User: The target is the glycine cleavage system H protein of Bordetella avium: MSLPTDRKYTTSHEWVKAEGDVFVVGITENAQDQLGDLVFVGDVSVGANLKAGETAGVVESVKAASDIYAPVDGVIVAFNDELEANPNLINESAFTAWIFKIKPLNAADADKLLDAAGYEAVANG
The starting binder is a nanobody: QVQLQESGGGLVQAGGSLRLSCAASGSITSNYVLGWYRQAPGKQRELVAVIFIGNSMYADSVKGRFTISRDNAKNTVYLQMDSLRPEDTAVYYCNALDVSGDLEKYWGQGTQVTVSS

The predicted pose of the binder on its target:
Amino acid sequence: MSLPTDRKYTTSHEWVKAEGDVFVVGITENAQDQLGDLVFVGDVSVGANLKAGETAGVVESVKAASDIYAPVDGVIVAFNDELEANPNLINESAFTAWIFKIKPLNAADADKLLDAAGYEAVANG
Amino acid sequence: QVQLQESGGGLVQAGGSLRLSCAASGSITSNYVLGWYRQAPGKQRELVAVIFIGNSMYADSVKGRFTISRDNAKNTVYLQMDSLRPEDTAVYYCNALDVSGDLEKYWGQGTQVTVSS
Repeated sequence: MSLPTDRKYTTSHEWVKAEGDVFVVGITENAQDQLGDLVFVGDVSVGANLKAGETAGVVESVKAASDIYAPVDGVIVAFNDELEANPNLINESAFTAWIFKIKPLNAADADKLLDAAGYEAVANG
Repeated sequence: QVQLQESGGGLVQAGGSLRLSCAASGSITSNYVLGWYRQAPGKQRELVAVIFIGNSMYADSVKGRFTISRDNAKNTVYLQMDSLRPEDTAVYYCNALDVSGDLEKYWGQGTQVTVSS
């Protein structure tokens, strides 16, 4: 599946889509493919204040565990609790199965993130 | 459905203090992210402070000088502003964001803060 162009990306394989005053965050198709079948998504603390690059949560597969990082400074405002029972939703549709929402301290921080072309270069490098 | 009313603005000398209040006339639950924004003449509106589930975050320009707090019994949000500077002169707006679904947001009318040197 080609990379959606309606969102931004991080070098750590998060996608970031604006939804009103919050950013919706998940991991890319590339990231879920590299991890394999997911068995746990969690450790997302609603209410946490995070700096960009700090750990926002964890995804685990049968092969590996990986941190999910905050893409911008902000406060975590939601966790997708469907993923507690069904982590494999990310494997089925990574660009739909969002993990958390964050209210950015400065919405313009999204301008520092990668567009689809920029992320493709990083993911293929 | 939620209405917000700011008060407490005014004229103050540099180094002084003000406390802004934002009274809500609707139901504000733990699903609301509450914040204060400000807009100086000729500038973009900026987020100054936010409180959600007892945790607060501040713009760097006000950290250590401003304090956001919430009184759930009075359905009110406060902004305590200490060590005020002329650069803090702005209209201050209260904002509430309901994160339990449609991301509805509500704004107050604003209250003027003027800091004279």
Where do they meet?

Advisor: Mostly on the target's strands and adjoining loops, around Asp21 and Val22, Val46 to Leu50, Asp73 to Ala78, and Lys101 to Leu105. All structures and binding effects here are computed, not measured. Nanobody numbering is sequential, and each round's substitutions are made in the best nanobody so far, the reference.

User: Will the target be bound less tightly after Leu103 to Phe?

Advisor: No, more tightly, the prediction says. This CDR3 leucine lies against target Glu19 and Val22, whereas phenylalanine reaches Val22, Val77 and Lys101. The broader ring probably covers their nonpolar surfaces better. Phe103 joins the reference.

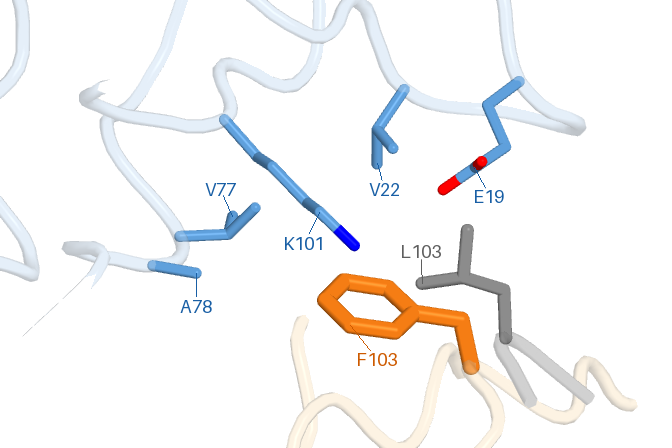
Leu103 to Phe near target Val22, Val77 and Lys101, with the old side chain gray, the new orange and the target blue. Here and below, any dashes link polar atoms that lie close in one sampled model; the description keeps to bonds found in a majority of the models.

User: Are Asn55 to Ser and Val99 to Pro harmful or helpful to the complex?

Advisor: Very harmful, as modelled. In the reference, CDR2's Asn55 hydrogen-bonds to the target's Gly47 backbone and CDR3's Val99 rests on target Val77. The variant has no reliable pose, and neither substitution can be singled out.

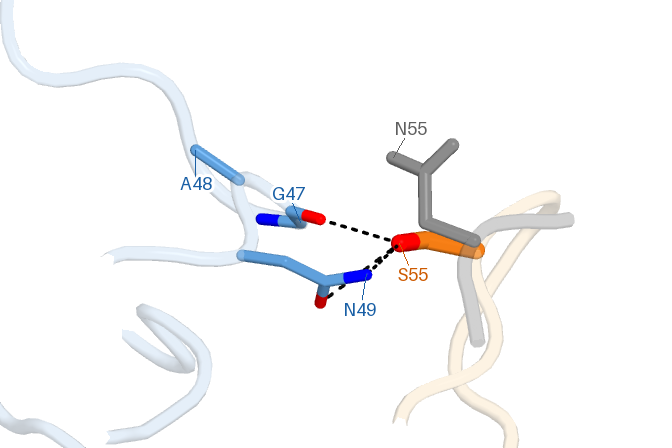
Asn55 to Ser near target Gly47, Ala48 and Asn49.

User: What is your best estimate: does Phe52 to His strengthen, weaken or preserve binding?

Advisor: Weakens it greatly, by this estimate. Phe52, in CDR2, covers target Val46, Gly47, Val75 and Val77. Histidine gives no dependable pose; its smaller, polar ring presumably suits that hydrophobic patch poorly.

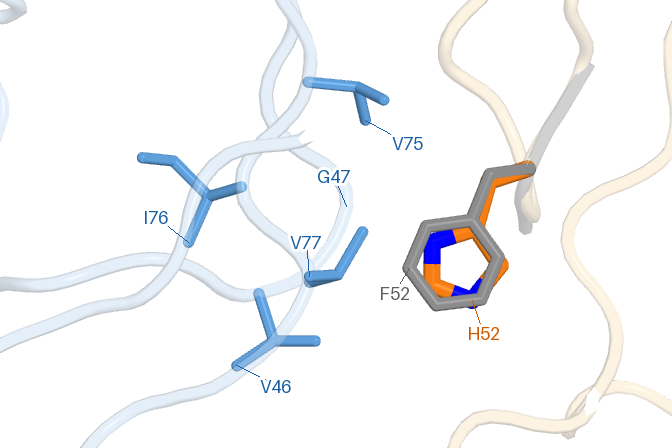
Phe52 to His, overlaid on the earlier pose, near target Val46, Gly47, Val75 and Val77.

User: Suppose Val50 to Tyr and Val99 to Ala were present. Would this be a poorer binder?

Advisor: Yes, a far poorer one is predicted. CDR2's Val50 has no steady target contact, while Val99 meets target Val77. Tyrosine might crowd the interface and alanine might leave a gap, but the variant's placement is too uncertain to tell.

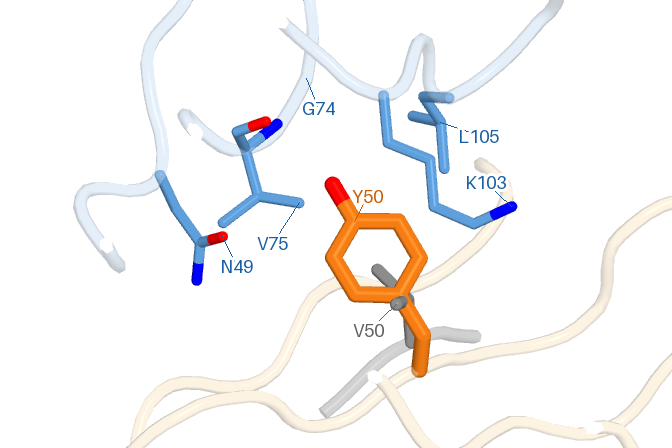
Val50 to Tyr near target Val75, Lys103 and Leu105.

User: Will binding be looser after Ser30 to Asp and Phe103 to Leu?

Advisor: Yes, looser in the model. CDR1 position 30 makes no steady contact either way. Leu103 trades target Val22, Val77 and Lys101 for Glu19 alone, and the first round suggests this reversal is the likelier cause.

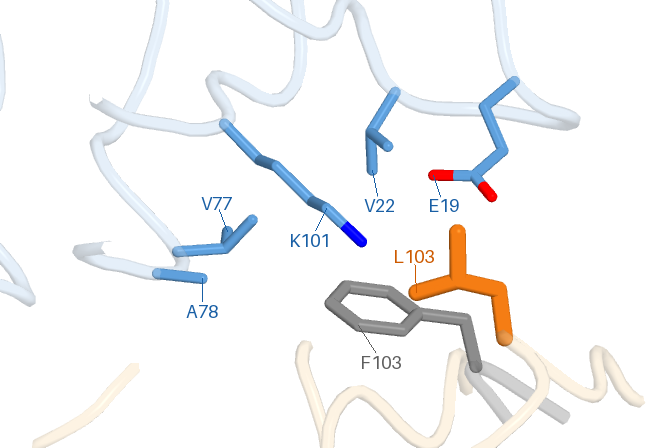
Phe103 to Leu near target Glu19, Val22, Val77 and Lys101.

User: Do Ile53 to Leu and Lys105 to Ser harm or help?

Advisor: They are predicted to help. CDR2 position 53 stays against target Val46, while CDR3 position 105 exchanges packing and a salt bridge with target Asp21 for a hydrogen bond to it. These contacts don't explain the gain or show which substitution supplies it. Both enter the reference.

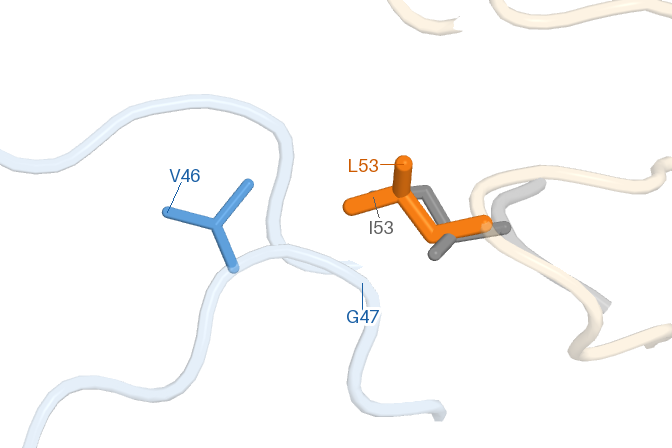
Ile53 to Leu near target Val46 and Gly47.

User: Would you estimate that Val99 to Arg strengthens, weakens or preserves binding?

Advisor: Weakens, by this estimate. Arginine keeps valine's contact with target Val77 and adds a hydrogen bond to its backbone, but binder Met57 loses target Asp73. The long, charged side chain may shift the nanobody's seating.

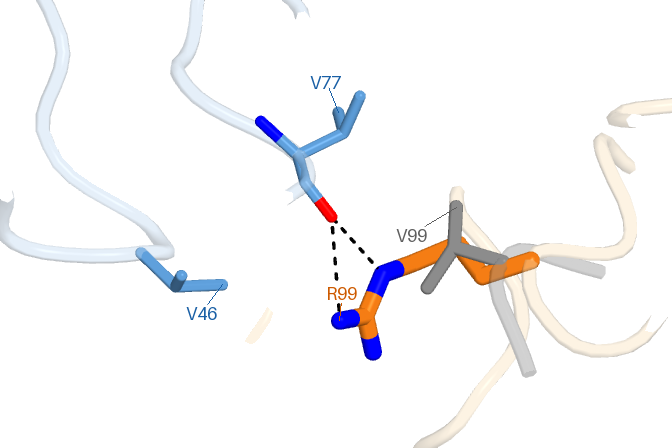
Val99 to Arg near target Val46 and Val77.

User: With Ala59 to Pro, would the binder become poorer?

Advisor: No, it is expected to improve. This CDR2 alanine only grazes target Leu105, whereas proline sits against it, and binder Val50 gains contact with target Lys103. The compact ring plausibly fills the space while stiffening the backbone. Pro59 is carried forward.

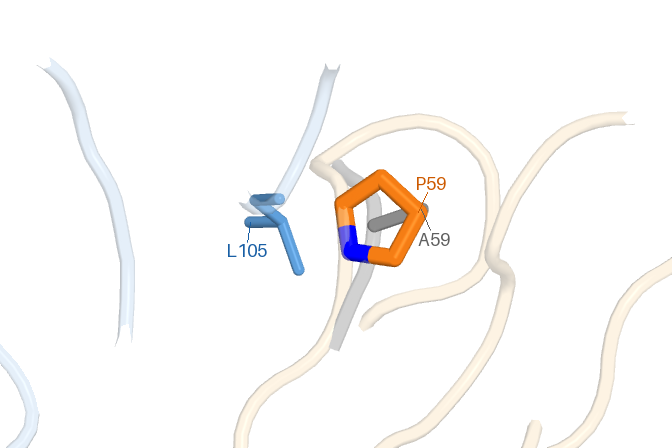
Ala59 to Pro near target Leu105.

User: Will the target be held less tightly after Pro59 to Phe?

Advisor: Yes, less tightly, by prediction. Proline's packing on target Leu105 gives way to glancing contact with Leu105 and Asn106. Shape seems to matter here more than hydrophobic bulk.

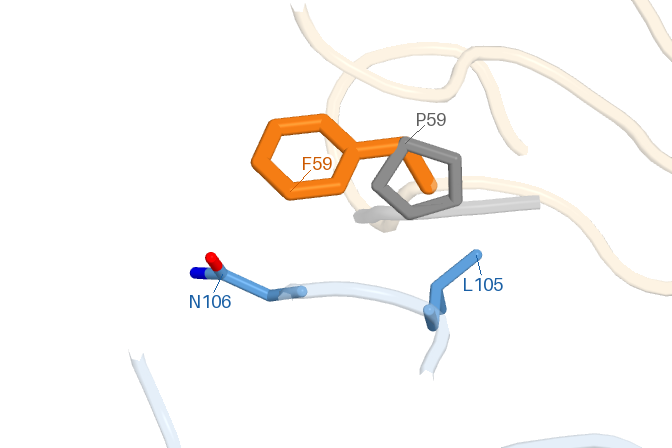
Pro59 to Phe near target Leu105 and Asn106.

User: Are Asn55 to Ser and Ser56 to Arg harmful or helpful?

Advisor: Harmful, as computed. Position 55 still hydrogen-bonds to the target's Gly47 backbone, and the backbone of position 56 still bonds to target Asn49, so the contacts leave this loss unexplained.

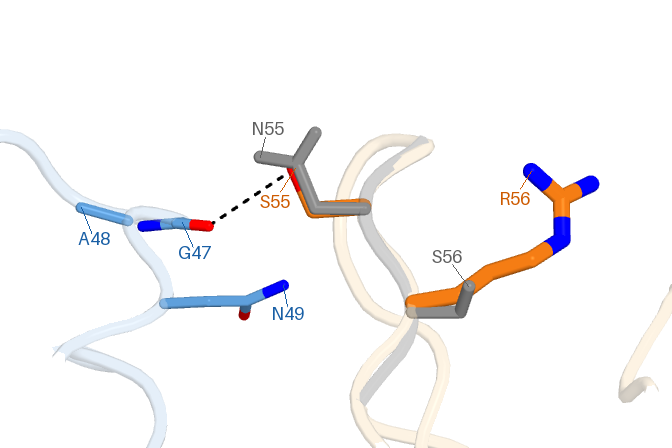
Asn55 to Ser and Ser56 to Arg near target Gly47, Ala48 and Asn49.

User: Your best estimate for Phe52 to Gln with Met57 to His: stronger, weaker or preserved binding?

Advisor: Much weaker, by this estimate. Phe52 covers the target's valine patch, and CDR2's Met57 spans target Asn49, Asp73, Gly74 and Leu105. With both made polar, no credible pose emerges. Lost hydrophobic packing is a plausible cause, though each substitution's share is unknown.

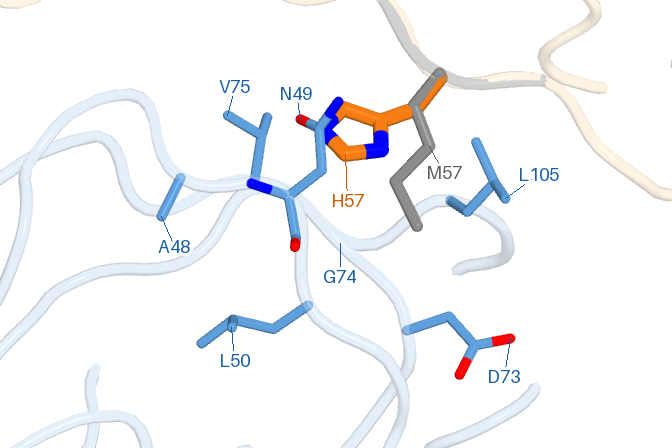
Met57 to His, overlaid on the earlier pose, near target Asn49, Asp73, Gly74 and Leu105.

User: Suppose Phe52 to Val were present. Would the binder be poorer?

Advisor: Yes, far poorer in the model. Valine retains target Gly47 and Val75 but misses Val46 and Val77. Binder Phe103 gains target Ala78, yet binder Met57 and Pro59 lose target Asp73 and Leu105, respectively. Position 52 apparently needs size as well as hydrophobicity.

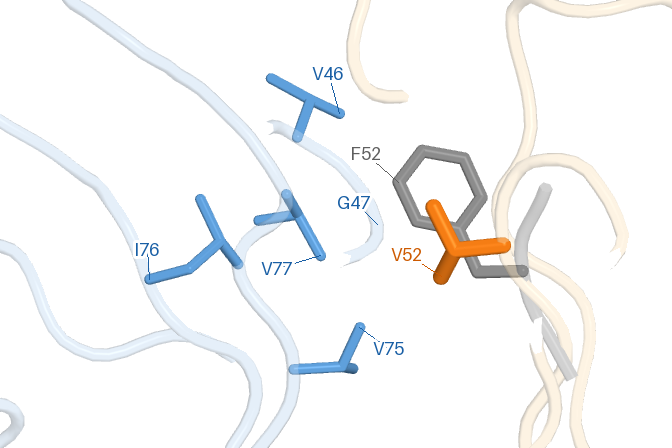
Phe52 to Val near target Val46, Gly47, Val75 and Val77.

User: Will binding loosen after Asn55 to His?

Advisor: Yes, that is the prediction. Asparagine's hydrogen bond to the target's Gly47 backbone disappears, and histidine only brushes Gly47 and Asn49. The ring probably cannot present a donor at the same angle.

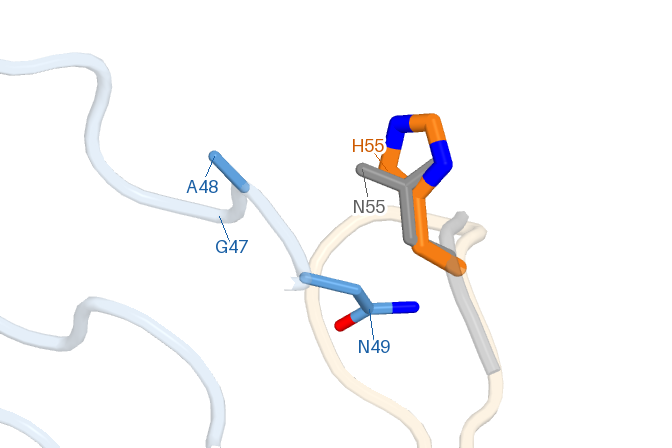
Asn55 to His near target Gly47 and Asn49.

User: Is Pro59 to Ser harmful or helpful?

Advisor: Harmful, as modelled. Serine scarcely reaches target Leu105, and being small and polar, it seems a poor replacement for proline's nonpolar ring.

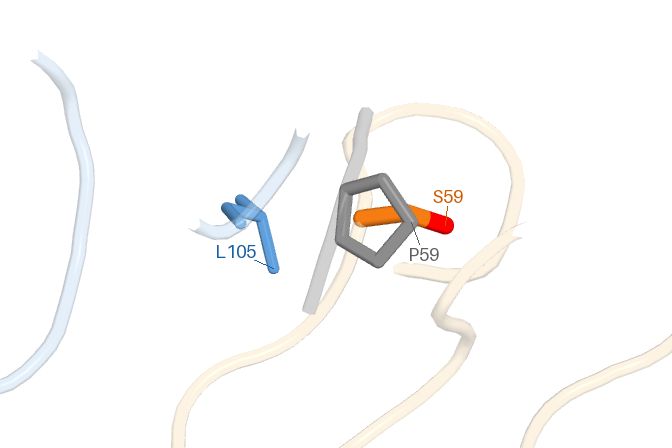
Pro59 to Ser near target Leu105.

User: By your estimate, do Val33 to Ile and Phe103 to Tyr strengthen, weaken or preserve binding?

Advisor: They weaken it, by this estimate. CDR1 position 33 keeps target Val77 and Lys103, while Tyr103 keeps target Val22 and Lys101 but swaps Val77 for Glu19. Binder Leu97 gains target Lys103 as binder Val50 loses it, and Pro59 leaves target Leu105. Either enlarged side chain could be nudging the interface.

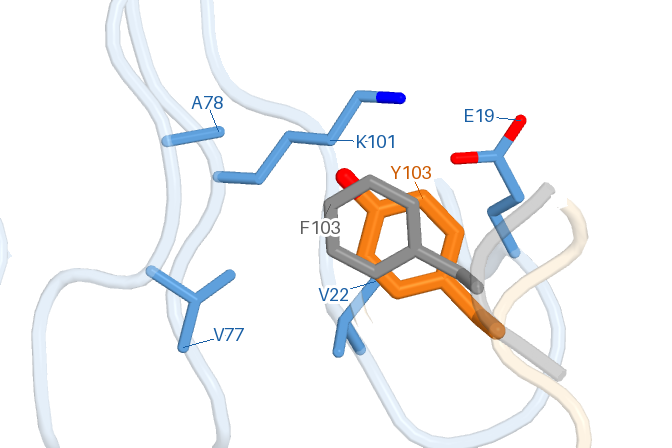
Phe103 to Tyr near target Glu19, Val22, Val77 and Lys101.

User: Suppose we had Pro59 to Ala and Phe103 to Leu. A poorer binder?

Advisor: Yes, a much poorer one is predicted. Ala59 only skims target Leu105, and Leu103 loses target Val77 and hardly meets Glu19, Val22 or Lys101. Each reverses an earlier gain, so both probably contribute.

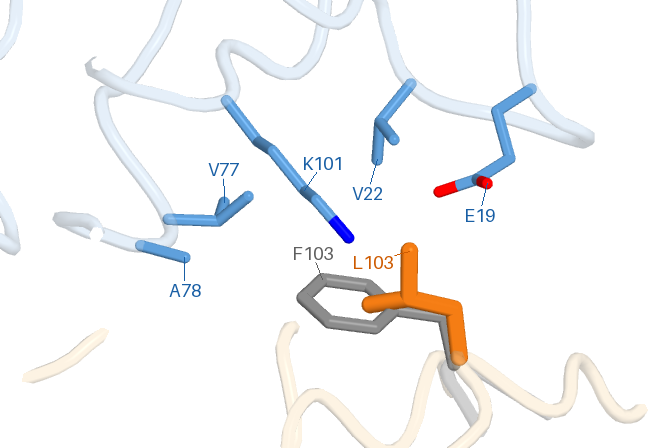
Phe103 to Leu near target Glu19, Val22, Val77 and Lys101.

User: Will the target be bound less tightly after Pro59 to Val and Asn95 to Met?

Advisor: Yes, far less tightly, by prediction. In the reference, Pro59 rests on target Leu105 and CDR3's Asn95 just brushes target Lys103. The variant cannot be placed with confidence, so the cause stays unresolved.

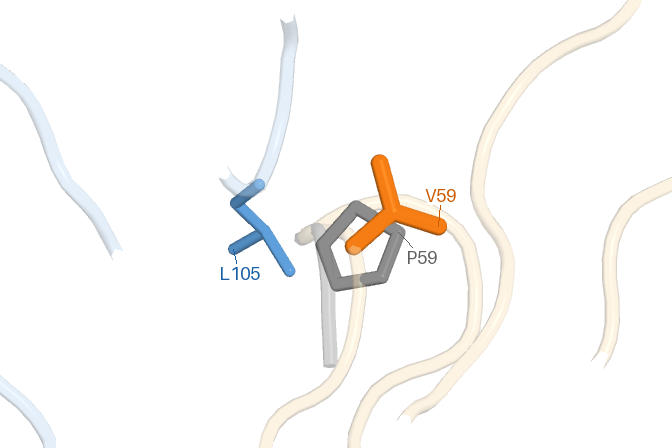
Pro59 to Val, overlaid on the earlier pose, near target Leu105.

User: Which design is best overall?

Advisor: The reference carrying Ile53 to Leu, Ala59 to Pro, Leu103 to Phe and Lys105 to Ser, which has a confident pose and is predicted to bind far better than the start: QVQLQESGGGLVQAGGSLRLSCAASGSITSNYVLGWYRQAPGKQRELVAVIFLGNSMYPDSVKGRFTISRDNAKNTVYLQMDSLRPEDTAVYYCNALDVSGDFESYWGQGTQVTVSS

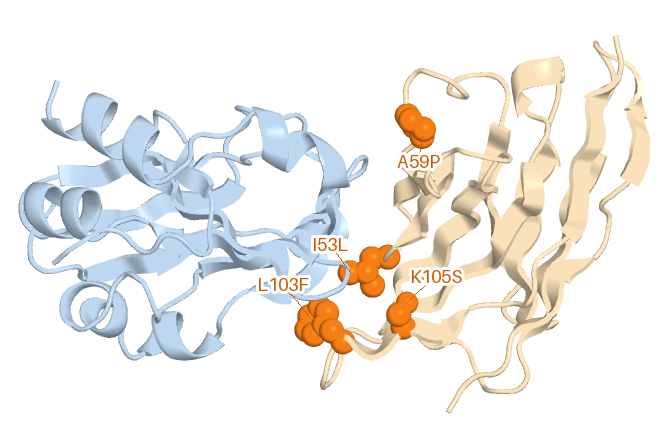
The whole final complex, with the target pale blue, the binder pale orange and side chains differing from the start as orange spheres.

User: What does this target want from a binder?

Advisor: The predictions favor well-fitted nonpolar contacts: binder Phe52 over target Val46, Gly47, Val75 and Val77, binder Phe103 against target Val22, Val77 and Lys101, and binder Pro59 on target Leu105. They also favor Asn55 bonding to the target's Gly47 backbone. Leu53 and Ser105 are supported only as a pair, which shows that the salt bridge to target Asp21 can be given up. Binder Val33, Tyr37, Leu47, Val50, Ser56 and Met57 complete the interface, though none is varied alone.

The predictions argue against smaller or polar residues at binder position 52, histidine at 55, replacing proline at 59, arginine at 99 and leucine at 103. Extra bulk or an extra hydrogen bond is no guarantee of a better fit.